Target, the anti-sigma F factor antagonist from Bacillota: MNIQFVEDGQVLTIKLKGELDHHGADQVRVLIDEKIKNNDYRKLVIDFKNLDFIDSSGIGFIIGRYKLIRKRKGLIEIVNANKKVRRILDMSGIGKIINIIGG

Starting binder, a 122-residue nanobody: QVQLQESGGGLVQPGGSLRLSCAASGFTSDASISSWVRQAPGEGREWVSSIFEPFDFKYYADSVKGRFTIARDNVKNTLYLLMDSLKSDDTAVYYCAKLVFGASPESTKMYWGQGTQVTVSS

Computed backbone of the complex, before any changes:
């Protein structure tokens, strides 16, 4: 799992590459959480363009970031999920609490 | 073999309450997302609520927030939907569903019950 940060004011875009499973989430959790906590971001954009796979651990990871940004009354979105990943997100119902854009 | 079986539906007056149950059998893992989905006559399916297992993280459609509660009894392997302050708009067949994650998208499967009718008479 690889990540890139793109900053635009109070908006942080987190670009994910690879697979968001237990191993992938563990590789990036601390780095992402420190980036959010050390800065006054009010919106997170999680870019799934290069994400090939997500499982229950990956969904739990996304929920954790949702909780983190909501504590400061911020917003979170998922963008650019491919068809297979989007289907998993839709079946999970997570789109009711996290806006899912594009795909 | 995997099975989901709903119960607890019925006829209720507006403002009334019901508790739906979904008994799960044949599942070998607790790592899943369990959901309630409803379908009113002549409508498409509408997602109602989910619980993300094993973290007990719950989320709801805006139309039911504050009125419905999703819960799970891990000992009985049973999912519940407690419905309070029922309205005529809540009349629907209620299905339970369980998304079980596999090692690939192709092995990740949604299982459905047969549904239970809830009717809120005005």
């Amino acid at each position: 799992m690889n990540i890139q940060f793109v900053e635009d004011g109070q908006v942080l875009t987190i670009k994910l590459k690879g697979e968001l499973d237990h191993h992938g989430a563990d590789q990036v959790r601390v780095l992402i959480d420190e980036k959010i906590k050390n800065n006054d971001y009010r919106k997170l954009v999680i870019d799934f363009k290069n994400l090939d796979f997500i499982d229950s651990s990956g969904i739990g990871f996304i929920i954790g970031r949702y909780k983190l940004i909501r504590k400061r009354k911020g917003l979170i979105e998922i963008v650019n999920a491919n068809k297979k990943v989007r289907r998993i997100l839709d079946m999970s119902g997570i789109g009711k609490i996290i806006n899912i854009i594009g795909g | 073999q995997v099975q989901l079986q709903e119960s607890g539906g019925g006829l209720v007056q507006p403002g009334g309450s019901l508790r739906l149950s979904c008994a799960a059998s044949g599942f070998t893992s607790d790592a899943s997302i369990s959901s309630w989905v409803r379908q009113a006559p002549g409508e498409g399916r509408e997602w109602v609520s989910s619980i993300f297992e094993p973290f007990d993280f719950k989320y709801y459609a805006d139309s039911v927030k504050g009125r419905f509660t999703i819960a799970r009894d891990n000992v009985k392997n049973t999912l519940y939907l407690l419905m309070d302050s029922l309205k005529s708009d809540d009349t629907a067949v209620y299905y339970c569903a369980k998304l079980v994650f596999g090692a690939s998208p192709e092995s990740t499967k949604m299982y459905w019950g047969q549904g239970t009718q809830v009717t809120v008479s005005s």

The site spans the target's helical residues from Ser56 to Lys67 and from Lys84 to Ile97, along with loop residues Asp52 to Asp55 and Gly93. Numbering runs sequentially along each chain, not by an antibody scheme. Nothing here is measured: the structures are predicted, and each mutation's effect is inferred from a computed interface score. Every round mutates the template, the best design so far.

Q: What does F101W do in the binder's CDR3?

A: It gives a poorer predicted binder. Phe101 lies against the target's Asp55, Ser56, Ile59 and Ile88, whereas the tryptophan variant cannot be placed reliably. The larger indole may not fit this space.

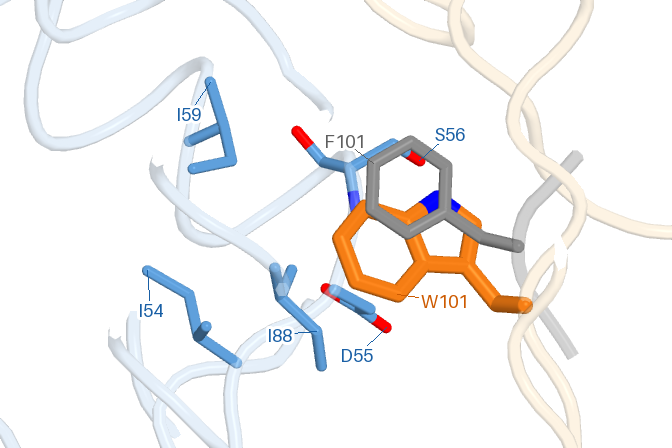
F101W beside target Asp55, Ser56, Ile59 and Ile88, with the old side chain gray, the new one orange and the target blue. Throughout, dashed lines are the polar contacts of just the one model drawn; only those that persist from model to model count as bonds in the text.

Q: How does F52S, in CDR2, fare?

A: It is far inferior by the score. The binder's Phe52 covers target Ser56, Ile59, Gly60 and Ile63, and with serine no dependable binding mode emerges. A glycine leaves room on a helix for a ring to settle, and serine is probably too short to fill it.

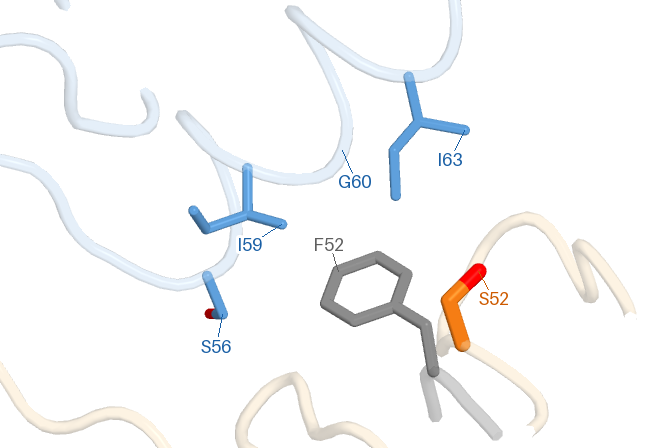
F52S with target Ser56, Ile59, Gly60 and Ile63.

Q: What about A31L+Y59H, spanning CDR1 and CDR2?

A: Predicted binding is much poorer. In the template, Ala31 only grazes target Ser56, while Tyr59 hydrogen-bonds to the backbone of target Ser92 and rests on Gly93 and Ile97. The variant's placement is uncertain. Histidine may lack tyrosine's reach, but the added leucine could also be responsible.

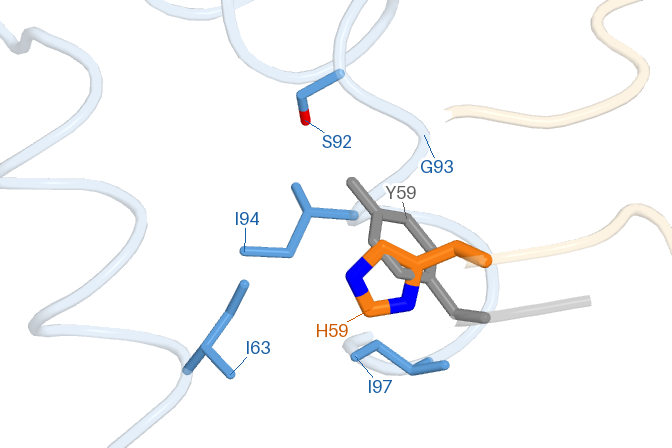
Y59H with target Ser92, Gly93 and Ile97.

Q: And I33V+Y59F, in the same loops?

A: The score is about level, so the template stays. Binder Val33 only brushes target Ser92, where isoleucine makes fuller contact. Binder Phe59 gives up the hydrogen bond and meets target Ile63 and Ile97, while neighboring CDR2 rings shift their contacts. That bond thus seems dispensable here, provided a hydrophobic ring remains.

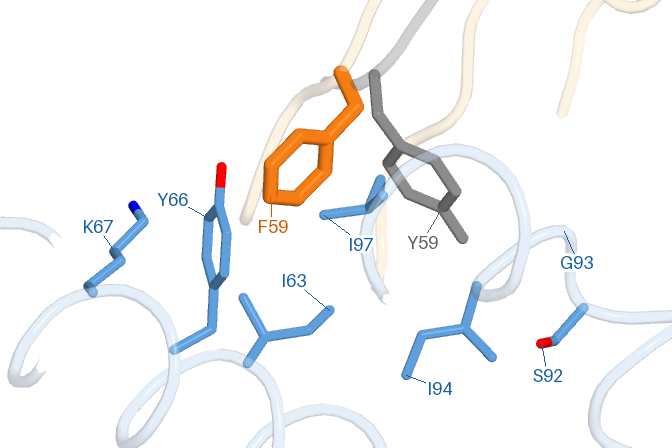
Y59F with target Ile63, Ser92, Gly93 and Ile97.

Q: What comes of S50T+F52S in CDR2?

A: A far poorer predicted binder, with no well-defined position on the target. Binder Ser50 has no consistent contact to lose, but the ring over target Ile59, Gly60 and Ile63 is gone again. F52S alone suffices for a large drop, and threonine does not rescue it.

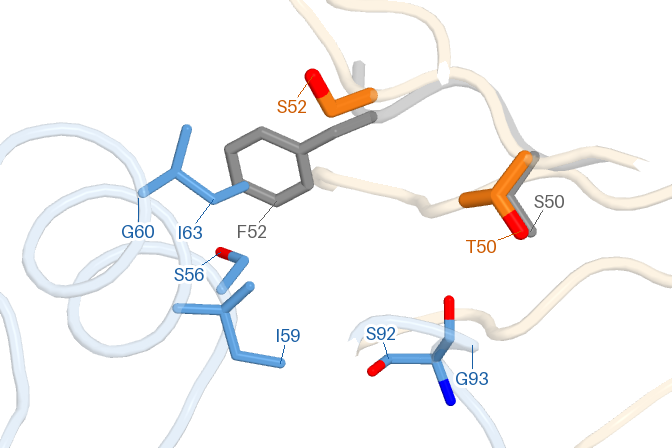
S50T+F52S laid onto the earlier design's pose, near target Ser56, Gly60, Ile63 and Ser92.

Q: How does A103S, in CDR3, compare?

A: It is far superior by the score and becomes the template. Alanine and serine alike merely skim target Phe53, so the contacts do not explain the gain. A hydroxyl might suit a partly exposed position or steady the loop, but that is conjecture.

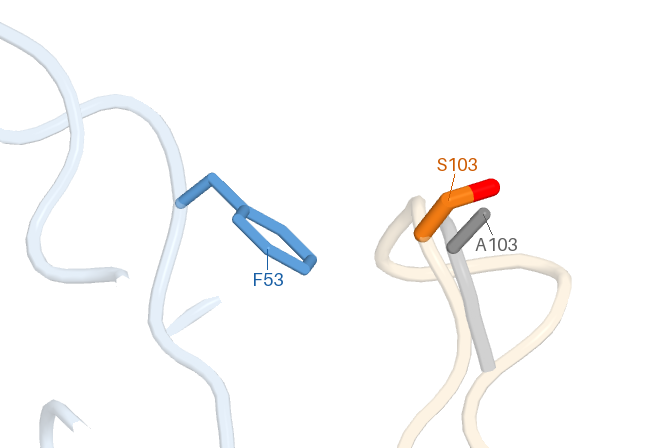
A103S beside target Phe53.

Q: With Ser103 carried forward, what does T108A do in CDR3?

A: It makes a much poorer predicted binder. In this template Thr108 has only light contact with target Arg87, Ile88 and Met91, yet the alanine variant finds no reliable placement. Threonine's branched, hydroxyl-bearing side chain may help hold the loop's shape.

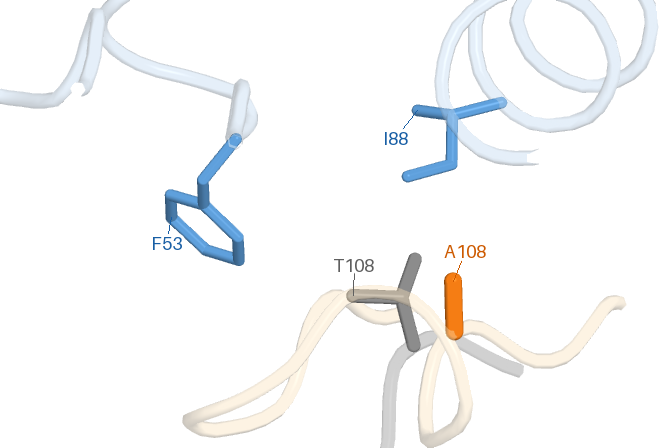
T108A with target Phe53 and Ile88.

Q: What happens with F52H+F55L in CDR2?

A: This is a better predicted binder, and both mutations join the template. Binder His52 keeps a ring against target Ile59, Gly60 and Ile63, and adds hydrogen bonds to the Ser56 side chain and the backbone of Ser56 and Gly60. Binder Leu55 retains the contact with target Gly60 and reaches Ile63 too. A polar ring plausibly suits a patch that mixes isoleucines with accessible backbone, though neither mutation is tested alone.

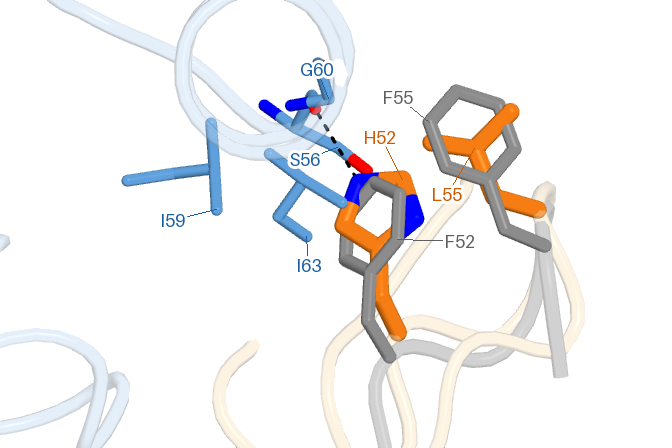
F52H+F55L with target Ser56, Ile59, Gly60 and Ile63.

Q: Where does A31S, in CDR1, leave the design?

A: Essentially unchanged by the score, and the mutation is not kept. Either side chain just grazes target Ser56, suggesting a peripheral position where a hydroxyl adds little.

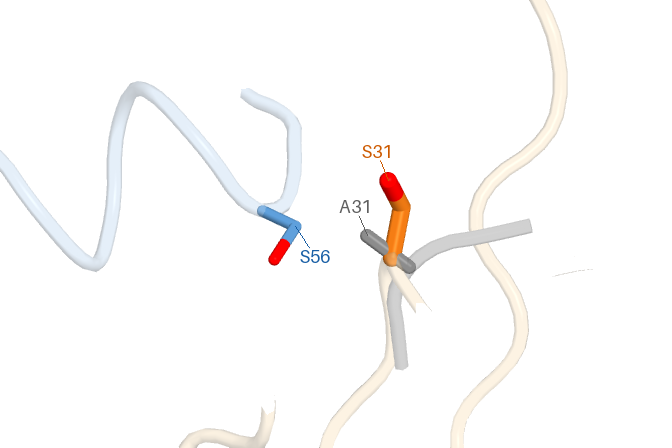
A31S beside target Ser56.

Q: What is the effect of S32I+L99W, in CDR1 and CDR3?

A: By the score, the pair is far inferior. The template's Ser32 lightly touches target Ser56, and its Leu99 nestles against target Met91 and Ser92. With both enlarged, no convincing complex is predicted. Crowding is a reasonable guess, at either position or both.

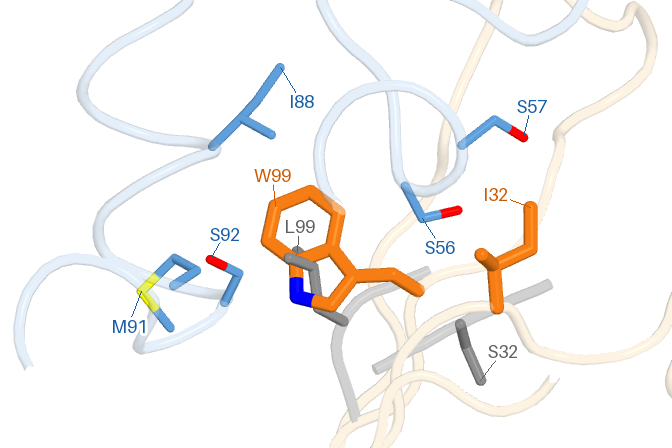
S32I+L99W with target Ser56, Ile88, Met91 and Ser92.

Q: And L99Y by itself?

A: Predicted binding is again much poorer. Binder Tyr99 meets target Ile88 in place of Met91 and Ser92, and binder Thr108 loses its own contact with Ile88. Leucine apparently fits here in a way that a long, rigid aromatic cannot, which may also bear on the previous round.

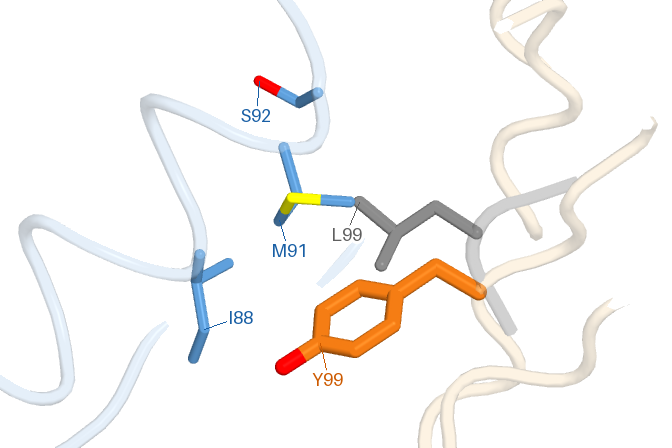
L99Y with target Ile88, Met91 and Ser92.

Q: How does S34M fare in CDR1?

A: It roughly ties with the template and is left behind. Neither serine nor methionine engages the target consistently. The binder's framework Trp47 loses contact with target Gly93, at no evident cost.

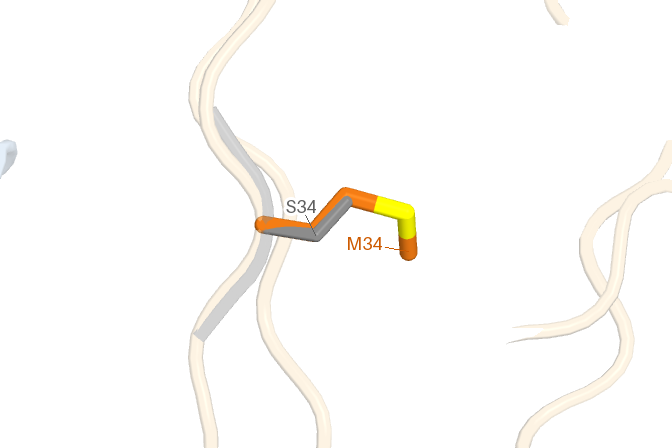
S34M, with no target residue near enough to draw.

Q: What follows from Y59H+G102F, in CDR2 and CDR3?

A: The variant is far inferior by the score, and its placement is unresolved. The template's Tyr59 bonds to the target's Ser92 backbone and lies over Gly93, Ile94 and Ile97, while binder Gly102 skims target Phe53. Both rounds containing Y59H fall sharply, which casts suspicion on histidine without isolating it. Replacing a flexible glycine could also distort CDR3.

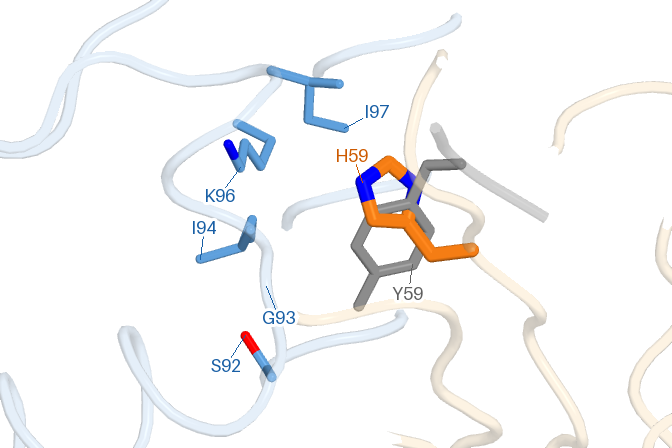
Y59H with target Ser92, Gly93, Ile94 and Ile97.

Q: What does F101H do in CDR3?

A: It yields a poorer predicted binder. His101 stays against target Asp55 and Ser56 and hydrogen-bonds to the Ser56 backbone, but lacks phenylalanine's contact with Ile88. Binder His52 loses its bond to the Ser56 side chain, while binder Ser50 gains one to the target's Ser92 backbone. The new polar contacts apparently do not repay these losses.

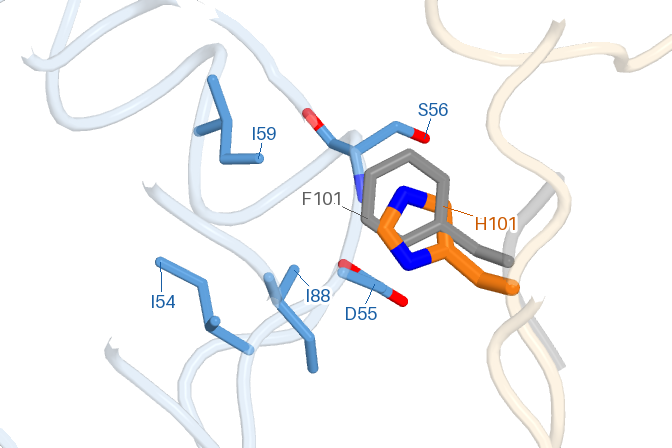
F101H with target Asp55, Ser56 and Ile88.

Q: How about H52D+M110L, in CDR2 and CDR3?

A: This pair is far inferior by the score, with no trustworthy arrangement on the target. Aspartate removes the ring that bonds to target Ser56 and Gly60, and would put a charge beside Ile59 and Ile63. That seems costly, but binder Met110 leans on target Met91, so its replacement may contribute.

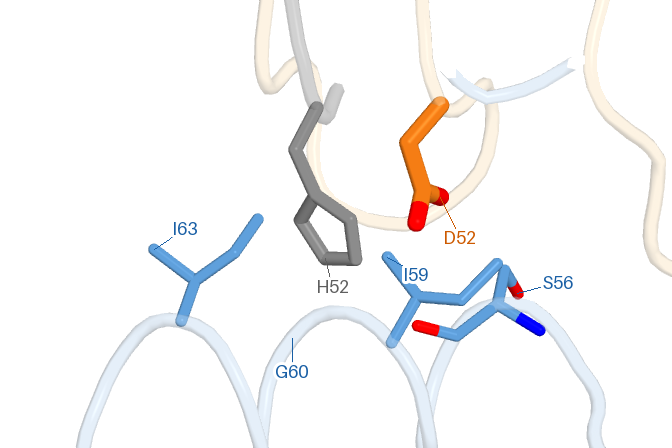
H52D with target Ser56, Ile59, Gly60 and Ile63.

Q: What results from S50L+L55I in CDR2?

A: A poorer predicted binder. Ile55 touches target Gly60 and Ile63 just as leucine does. Binder Ser50 only brushes target Ser92, whereas Leu50 presses on Gly93. Meanwhile binder Tyr59 loses its Ser92 hydrogen bond and its contacts with Gly93 and Ile94, meeting target Lys96 instead. Leu50 may be displacing the tyrosine, though the two mutations are not separated.

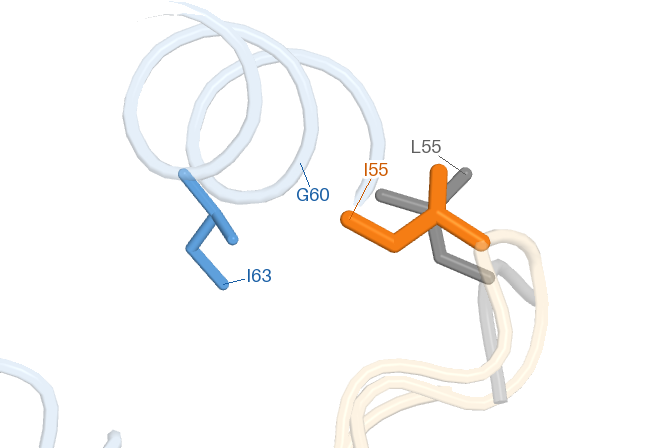
L55I with target Gly60 and Ile63.

The best design overall is F52H+F55L+A103S, far superior to the start by the score and with a confidently predicted interface: QVQLQESGGGLVQPGGSLRLSCAASGFTSDASISSWVRQAPGEGREWVSSIHEPLDFKYYADSVKGRFTIARDNVKNTLYLLMDSLKSDDTAVYYCAKLVFGSSPESTKMYWGQGTQVTVSS

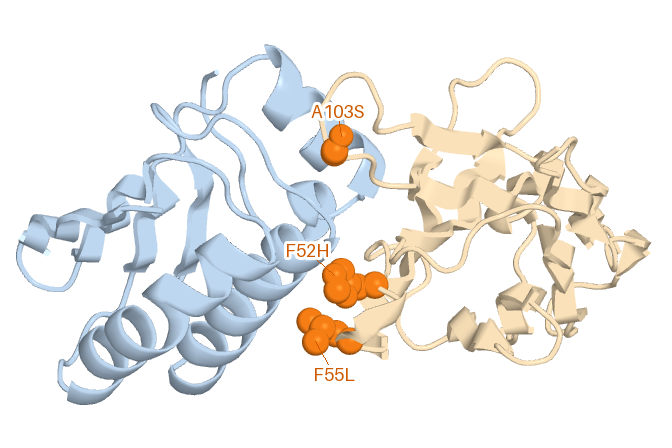
The final complex, with the target pale blue, the binder pale orange and the side chains of F52H+F55L+A103S as orange spheres.

So what does this target want? The predictions favor a ring at binder position 52, over target Ser56, Ile59, Gly60 and Ile63, with the best result coming from histidine paired with Leu55. They also favor tyrosine, or perhaps phenylalanine, at binder position 59 near target Ile97, Leu99 against target Met91 and Ser92, and Phe101 reaching target Ile88. In CDR3, Ser103 and Thr108 matter more than their modest contacts suggest. The binder's Trp47, Phe57, Pro105 and Glu106, the last forming a salt bridge to target Lys84, also line the modelled interface but go untested.

The predictions disfavor serine at binder position 52, alanine at 108, tyrosine at 99, and tryptophan or histidine at 101. Asp52, His59, Trp99 and Leu50 are suspect too, although each appears only in paired mutations. The favored pattern is closely fitted hydrophobic contact, with hydrogen bonds added where they leave that packing intact.